Researcher: The surface this antibody Fv covers is a mostly helical patch, part hydrophobic and part charged, on a DNA-binding helix-turn-helix protein from Levilactobacillus.

The target: MIELDLRLIKSRRIELKLTQQDMADYLDMGSKANYSRYESGKYAFDANTIPMLHKVLGIPITKLFTQKVTDSETIASTEEVS

The starting binder: VH: QVQLQESGPGLVKPSETLSLTCTVSGGLEQWWLQAWGWIRQPPGKGLEWIGSISAEGITEYNPSLKSRVTISVDTSKNQFSLKMNSMTAADTAVYYCARVKPSRAALLGRPFASAFDYWGQGTLVTVSS VL: QSALTQPPSVSGAPGQRVAISCTGSSANIGGGNKVHWYQQLPRTAPKLLIYGNDKRPSGVPDRFSGSQSGTSASLVITGLQPEDEADYFCQSGDSSLNAAVFGTGTKVTVL

Predicted starting complex, target first:
């Protein structure tokens, strides 16, 4: 399964020195607490948010996703970081 | 932190063209999110939006001024500019440059709906013979 | 061009609460455009005070708050202080004009 790469999203936000409130403002999510639930993986970003993540973070759309890996690769790709 | 600084003449003769430049420092790491605006304030009066420009050079203008206003950007110099032709005494005002605060509206192509989060100190332009 | 309507002036004693209205139309505030507020101290540039209806930028005291309902918005200052004496402007996008529109301005006087 192809999913958003939440680790990349978080690391790019930090690299750009954007706060979670900044992201909430760009994505019209109200508060940093709400954005935080998406970045941590508690909530899934909507498909309509993907173009905005691309624009805000400067990440090519093709790089925003990971592919769900086979059993031999599961350990390296299934860990999430907040 | 973002800083903006207006430069240009303080006196313009009637019918001539005003030319102002705004130099931007700081906050340029997200250049693709940047947009800037020009706002003016006649002495003792309120604020009037003149227009805005994105880093890619896409412009928006106040419909009442559009026929005589040109805003341009030079990202290599961190500058954007205002030209307003056919100046009259009614155009005497303090002219401010400002940064458009990034927002969902701005990303969807409606930066006119966004706030202006950083302002220059303003420059008085007097139109007088 | 239409402006957003504000009262010309409001006043209060130190420590009191004042409220400033900003009235628009369905083309701007009533159409879902967010409202922003600016404080302009005498002979200075405007400073962003509230954005997105109710959010404070860093460094703005929490005695300033904003709200929006219908075609109108409100800025409330609690615990009024002498340094709050300034002009206050609201701003919204206007979808019929594709333009930013400012309010008419409100002078706050501290008695």
């Amino acid at each position: 399964m192809i999913e958003l790469d939440l680790r990349l999203i978080k690391s790019r936000r930090i690299e750009l020195k954007l706060t979670q409130q900044d992201m909430a403002d760009y994505l019209d999510m109200g508060s940093k607490a709400n954005y935080s639930r998406y970045e941590s993986g508690k909530y899934a970003f909507d498909a309509n948010t993907i173009p905005m993540l691309h624009k805000v973070l400067g990440i090519p759309i093709t790089k925003l996703f990971t592919q769900k890996v086979t059993d031999s690769e599961t350990i390296a790709s299934t860990e999430e970081v907040s | 932190q973002v800083q903006l600084q207006e430069s240009g003449p303080g006196l313009v003769k009637p019918s001539e063209t005003l030319s102002l430049t705004c130099t931007v420092s700081g906050g340029l790491e997200q250049w693709w999110l940047q947009a800037w605006g020009w706002i003016r304030q006649p002495p003792g009066k309120g604020l009037e939006w003149i227009g805005s420009i994105s880093a890619e050079g896409i412009t928006e203008y106040n419909p009442s001024l559009k026929s005589r206003v040109t805003i341009s950007v030079d990202t290599s110099k961190n500058q954007f500019s205002l030209k307003m032709n056919s100046m009259t005494a009614a155009d005497t005002a303090v002219y401010y440059c400002a940064r458009v605060k990034p927002s969902r509206a701005a990303l969807l192509g409606r930066p006119f709906a966004s706030a202006f989060d950083y302002w220059g100190q303003g420059t008085l332009v007097t139109v007088s013979s | 061009q239409s402006a957003l309507t504000q009262p010309p002036s409001v006043s209060g004693a130190p420590g009191q609460r004042v409220a400033i209205s900003c009235t628009g139309s369905s083309a701007n505030i009533g159409g879902g455009n967010k409202v922003h507020w600016y404080q302009q101290l005498p002979r200075t540039a405007p400073k962003l005070l509230i954005y997105g209806n109710d959010k404070r930028p860093s460094g703005v005291p929490d005695r300033f708050s904003g709200s929006q309902s219908g075609t109108s918005a409100s800025l409330v200052i609690t615990g009024l202080q002498p340094e709050d004496e300034a002009d206050y402007f609201c701003q919204s996008g206007d979808s019929s004009l594709n333009a930013a529109v400012f309010g008419t301005g409100t002078k706050v006087t501290v008695l």

Modeller: Numbering is sequential along each chain. I label binder residues heavy or light, and all others are the target's. Every structure and change in binding here is computed, not measured.

At the start, heavy CDR-H1 lies against Leu16, Tyr26 and Val56, heavy CDR-H3 covers Tyr26, Asp28 and Met52, and the light chain meets Asp25, Asp28 and Gly30.

Researcher: In the first round, does heavy K101Y improve binding, or is it a liability?

Modeller: It's a predicted liability. Heavy Lys101 only grazes Asp25, yet the tyrosine variant cannot be placed reliably. A positive charge near that aspartate may matter. The starting design remains the parent, meaning the best so far.

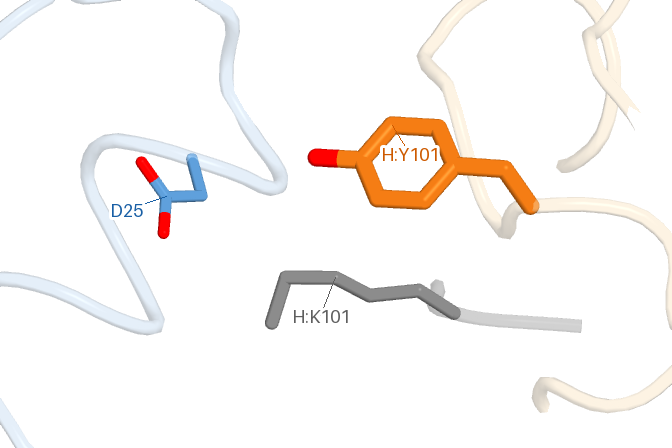
Heavy K101Y beside Asp25, with the old side chain gray, the new one orange and the target blue. Here and below, any dashes link polar atoms that lie close in one sampled model; some don't hold up in repeat predictions, and the text doesn't count them.

Researcher: Should heavy P102I with L108E be avoided?

Modeller: Not necessarily; the pair is modelled as about neutral, so the parent stays. Both replacements keep their partners, Tyr26 and Met52 respectively. CDR-H3 gains packing on Met52 and Val56 while heavy Trp32 and Leu33 lose contacts, which may cancel out.

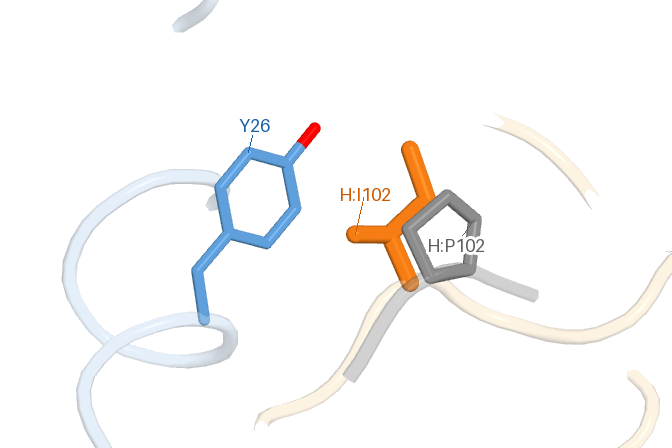
Heavy P102I beside Tyr26.

Researcher: Can you tell me whether heavy Q30N with R104G damages the interface?

Modeller: No, predicted binding roughly holds, and the parent is unchanged. Heavy Asn30 keeps the hydrogen bond to the Leu16 backbone and shifts its packing to Leu18. Heavy Gly104 loses arginine's backbone bond with Tyr26 and its contact with Asp28. New packing elsewhere, including heavy Glu29 against Lys17, may compensate.

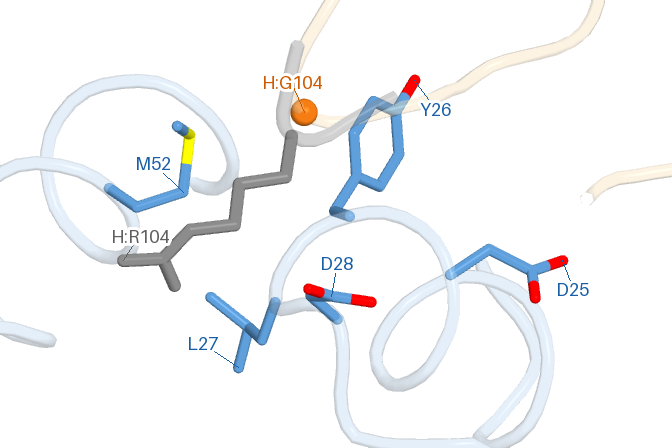
Heavy R104G near Asp25, Tyr26, Asp28 and Met52.

Researcher: Would heavy Q34R with R104Q be preferred over the parent?

Modeller: Yes, it is predicted to bind far better and becomes the parent. Heavy Arg34 brushes Tyr26, where glutamine had no steady contact. Heavy Gln104 still rests against Asp28, but its backbone bond moves from Tyr26 to Asp25. Heavy Glu29 and Gln30 gain contacts along Lys17 and Leu18, while heavy Trp32 loses its bonds to the Lys55 and Val56 backbones. This round cannot separate the two mutations.

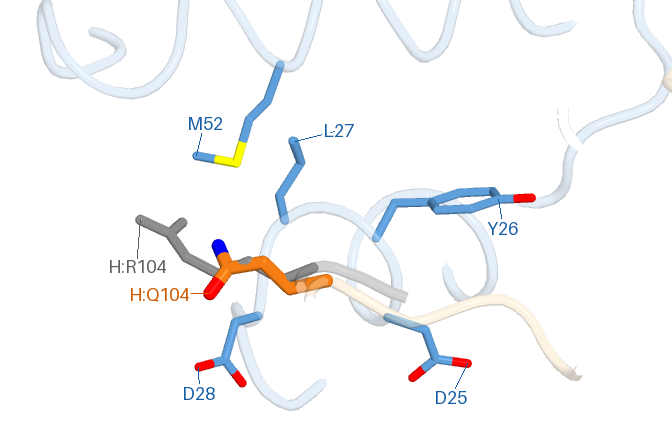
Heavy R104Q near Asp25, Tyr26, Asp28 and Met52.

Researcher: Does heavy Q104K help, or is it a liability?

Modeller: It improves computed binding and is carried forward. Heavy Lys104 keeps the Asp25 backbone bond and Asp28 contact and also reaches Met52, while heavy Glu29 gains Leu16. A long, flexible chain with a positive tip plausibly suits a spot between methionine and aspartate.

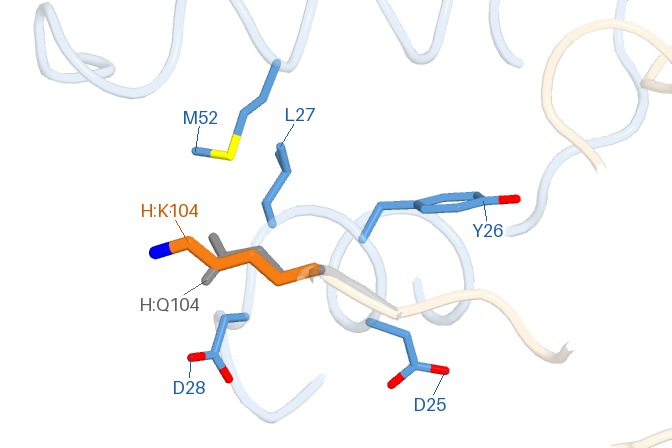
Heavy Q104K near Asp25, Asp28 and Met52.

Researcher: Should heavy P102V with L107I be avoided?

Modeller: Yes, predicted binding drops sharply. Heavy Val102 keeps Tyr26 and adds Asp22, but heavy Ile107 loses leucine's packing against Val56 and its backbone bond to Lys55. Branching nearer the backbone may fit poorly, though either mutation could be responsible.

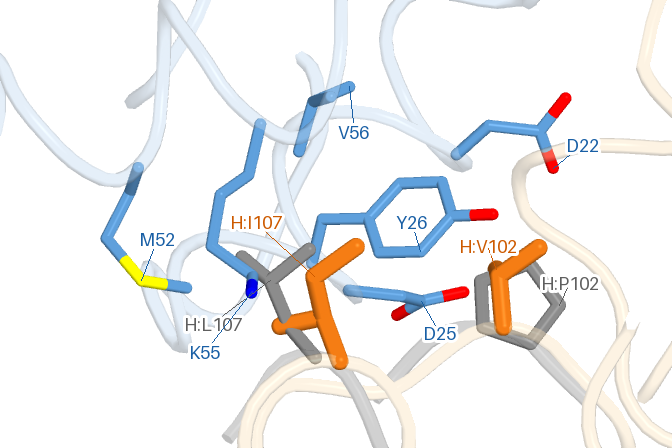
Heavy L107I and P102V with Asp22, Tyr26, Met52, Lys55 and Val56.

Researcher: Does heavy P102S with S103M damage the interface?

Modeller: Yes, binding is expected to suffer greatly. In the parent, heavy Pro102 sits against Tyr26, and heavy Ser103 skims Asp25 and Tyr26. The variant's placement is too uncertain to interpret, so a loop loosened by losing proline is only a guess.

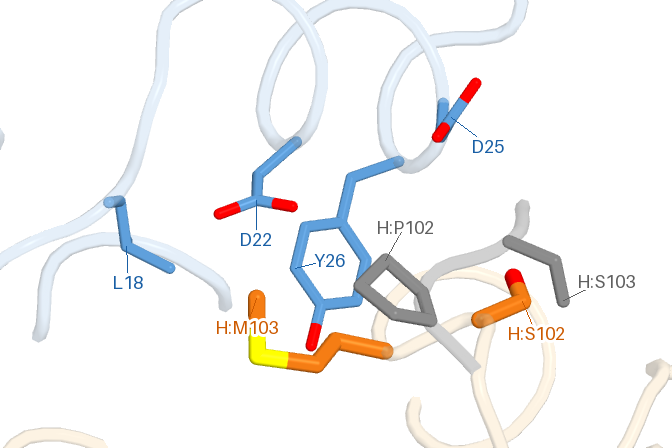
Heavy S103M and P102S laid onto the parent's pose, near Asp22, Asp25 and Tyr26.

Researcher: Would heavy L33T be preferred for engaging the target?

Modeller: No, the parent binds better in the prediction. Heavy Leu33 packs against both Tyr26 and Val56. Threonine keeps Val56 but trades the Tyr26 packing for a backbone hydrogen bond, apparently a poor substitute for hydrophobic cover.

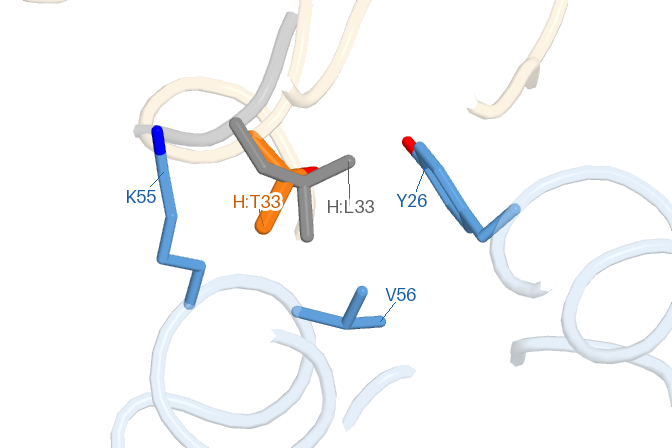
Heavy L33T with Tyr26, Lys55 and Val56.

Researcher: Is heavy P102M an improvement or a liability?

Modeller: A large predicted liability. Methionine lies against Tyr26 just as proline does, so the contacts don't explain it. Proline may help shape the loop, although isoleucine is tolerated in the earlier pair, on a different parent.

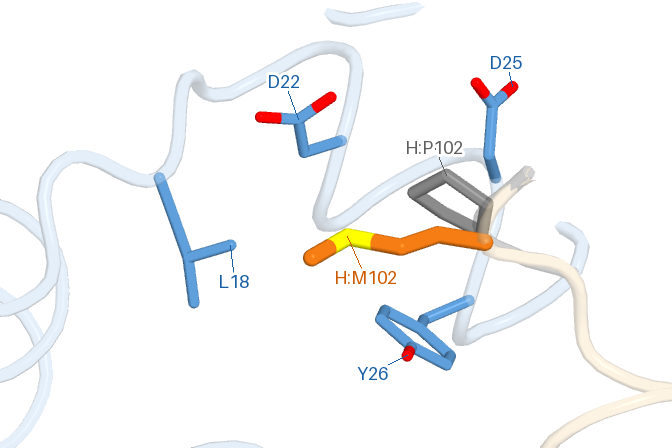
Heavy P102M with Leu18, Asp22, Asp25 and Tyr26.

Researcher: Should heavy P102N with light Y51E be avoided?

Modeller: Yes, modelled binding falls steeply. Heavy Asn102 adds hydrogen bonds to Asp22 and Tyr26, but light Glu51 loses tyrosine's bond and packing with Asp25. Two nearby acids may also repel, though the blame cannot be divided between the mutations.

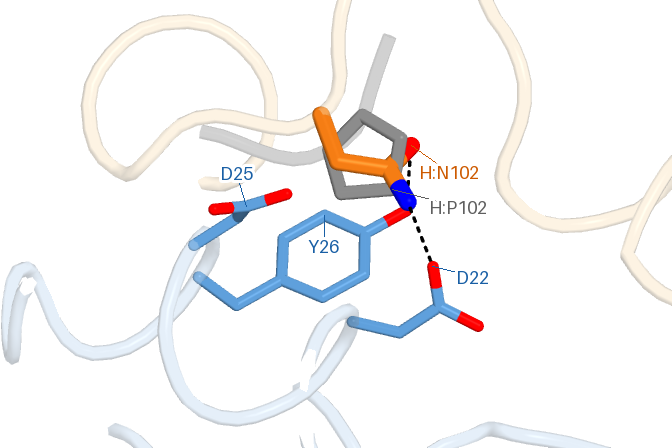
Heavy P102N with Asp22, Asp25 and Tyr26.

Researcher: Can you tell me whether heavy L107S harms the interface?

Modeller: Yes, predicted binding suffers badly. Serine preserves the backbone bond to Lys55 but gives up all of leucine's packing against Tyr26, Met52, Lys55 and Val56. That suggests this hydrophobic patch needs filling, and the bond alone is not enough.

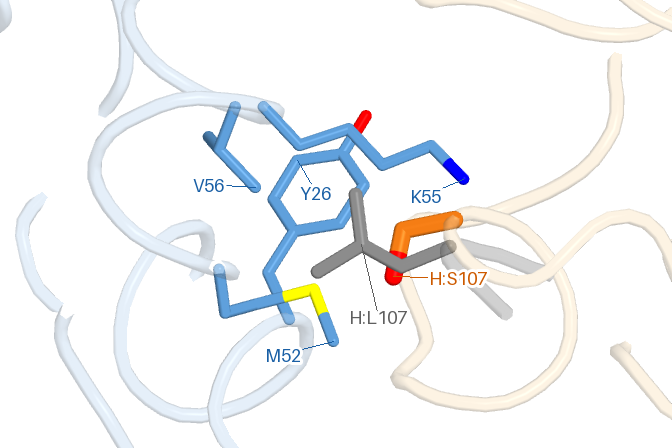
Heavy L107S with Tyr26, Met52, Lys55 and Val56.

Researcher: Would heavy Q30M with S103Y be preferred over the parent?

Modeller: No, the parent is computed to bind far better. Heavy Met30 touches Leu16 and Leu18 but lacks the amide that bonds to the Leu16 and Lys17 backbones, and heavy Glu29 loses its Lys17 salt bridge. Heavy Tyr103 gains packing on Asp25, and heavy Trp32 regains its bonds. The polar losses may outweigh those gains, but neither mutation is isolated.

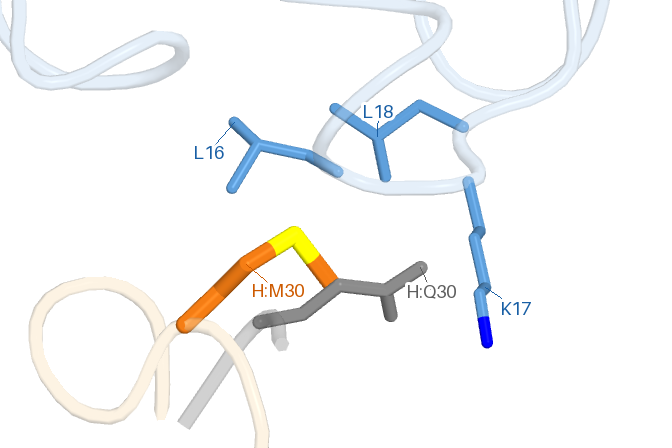
Heavy Q30M with Leu16, Lys17 and Leu18.

Researcher: Does heavy R34E improve binding, or is it a liability?

Modeller: It's a severe liability in the prediction. Arginine's faint touch on Tyr26 disappears, heavy Gln30 loses its Lys17 bond, and heavy Lys104 leaves Met52. The effect looks indirect, perhaps because negative charge is unwelcome near the helix bearing Asp22 and Asp25.

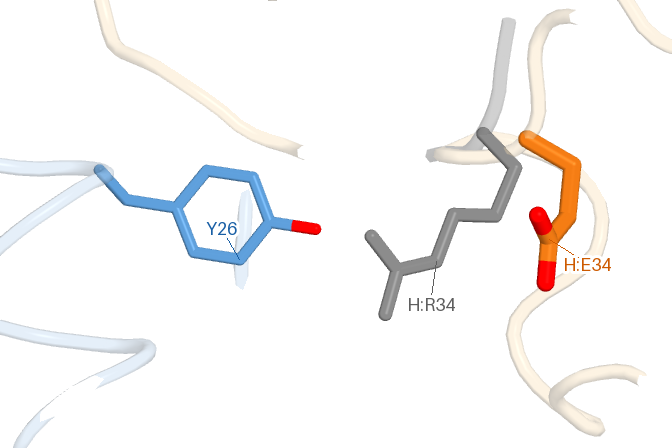
Heavy R34E near Tyr26.

Researcher: Should heavy L33E be avoided?

Modeller: Yes, expected binding drops a long way. Glutamate still touches Tyr26 and Val56 and adds a backbone bond to Tyr26, but heavy Glu29 loses its salt bridge and heavy Gln30 its Leu16 bond. Together with threonine's result, this suggests a hydrophobic site where burying charge is especially costly.

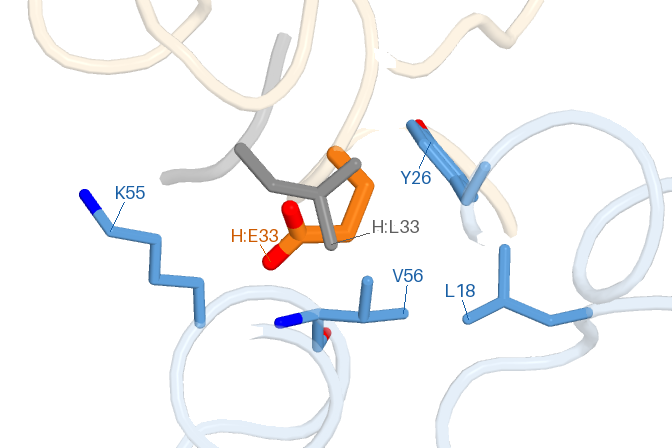
Heavy L33E with Leu18, Tyr26 and Val56.

Researcher: Does light Y51F damage the interface?

Modeller: Yes, modelled binding suffers heavily. Without its hydroxyl, this framework residue loses the hydrogen bond to Asp25 and hardly reaches it. Heavy Glu29 also loses its Leu16 contact and Lys17 salt bridge. The hydroxyl probably helps anchor the light chain.

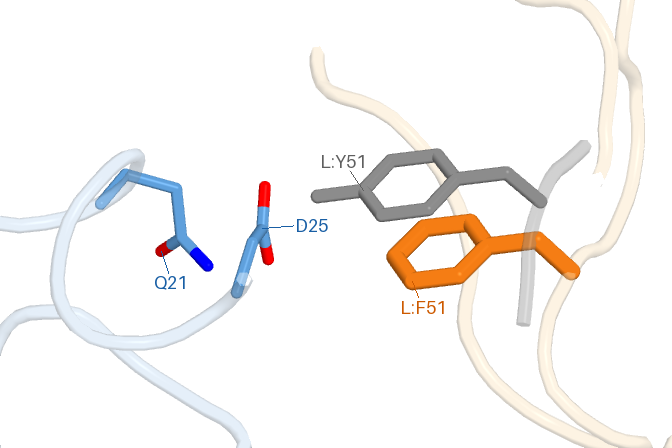
Light Y51F with Gln21 and Asp25.

Researcher: Would heavy W31F be preferred over the parent?

Modeller: Yes, it is predicted to bind better and is kept. Neither ring makes steady contact with the target, though heavy Pro102 gains packing on Asp22. The smaller ring might let the loops settle differently, but the contacts give no direct explanation.

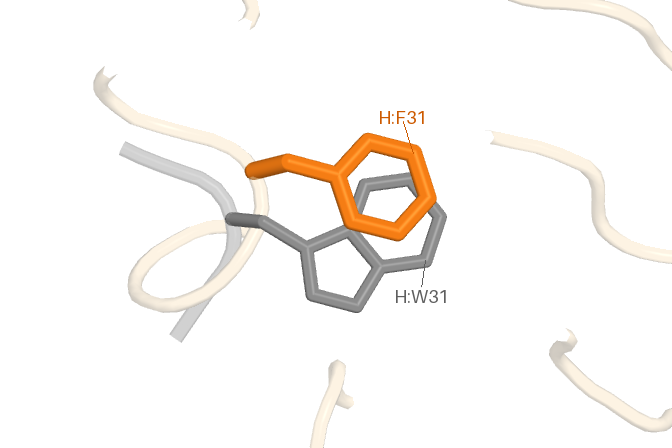
Heavy W31F, with no target residue close enough to draw.

Researcher: Which design is best overall?

Modeller: The one carrying heavy W31F, Q34R and R104K. It is predicted to bind far better than the start, with a confidently modelled interface.

Its sequence: VH: QVQLQESGPGLVKPSETLSLTCTVSGGLEQFWLRAWGWIRQPPGKGLEWIGSISAEGITEYNPSLKSRVTISVDTSKNQFSLKMNSMTAADTAVYYCARVKPSKAALLGRPFASAFDYWGQGTLVTVSS VL: QSALTQPPSVSGAPGQRVAISCTGSSANIGGGNKVHWYQQLPRTAPKLLIYGNDKRPSGVPDRFSGSQSGTSASLVITGLQPEDEADYFCQSGDSSLNAAVFGTGTKVTVL

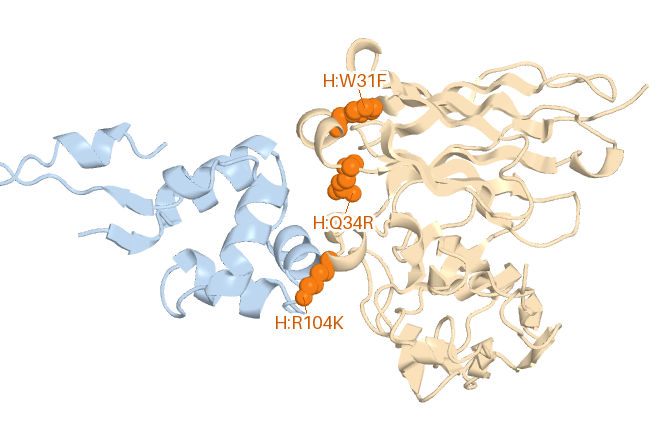
The final complex, with the target pale blue, the binder pale orange and the side chains changed by heavy W31F, Q34R and R104K as orange spheres.

Researcher: What does this target want from a binder?

Modeller: The predictions favor hydrophobic cover over Tyr26, Met52 and Val56, supplied by heavy Leu33, Pro102 and Leu107. Around acidic Asp25 and Asp28, they favor donors and positive charge: light Tyr51's hydroxyl, heavy Lys104, and salt bridges from heavy Lys101 to Asp25 and light Lys34 to Asp28. Along Leu16 and Lys17, heavy Gln30 offers an amide to the backbone and heavy Glu29 an acid to the lysine. Heavy Arg34 and Phe31 are favored despite little direct contact.

They argue against polar side chains at heavy 33 and 107, acid at heavy 34, tyrosine at heavy 101, removing light Tyr51's hydroxyl, and most variants that replace heavy Pro102.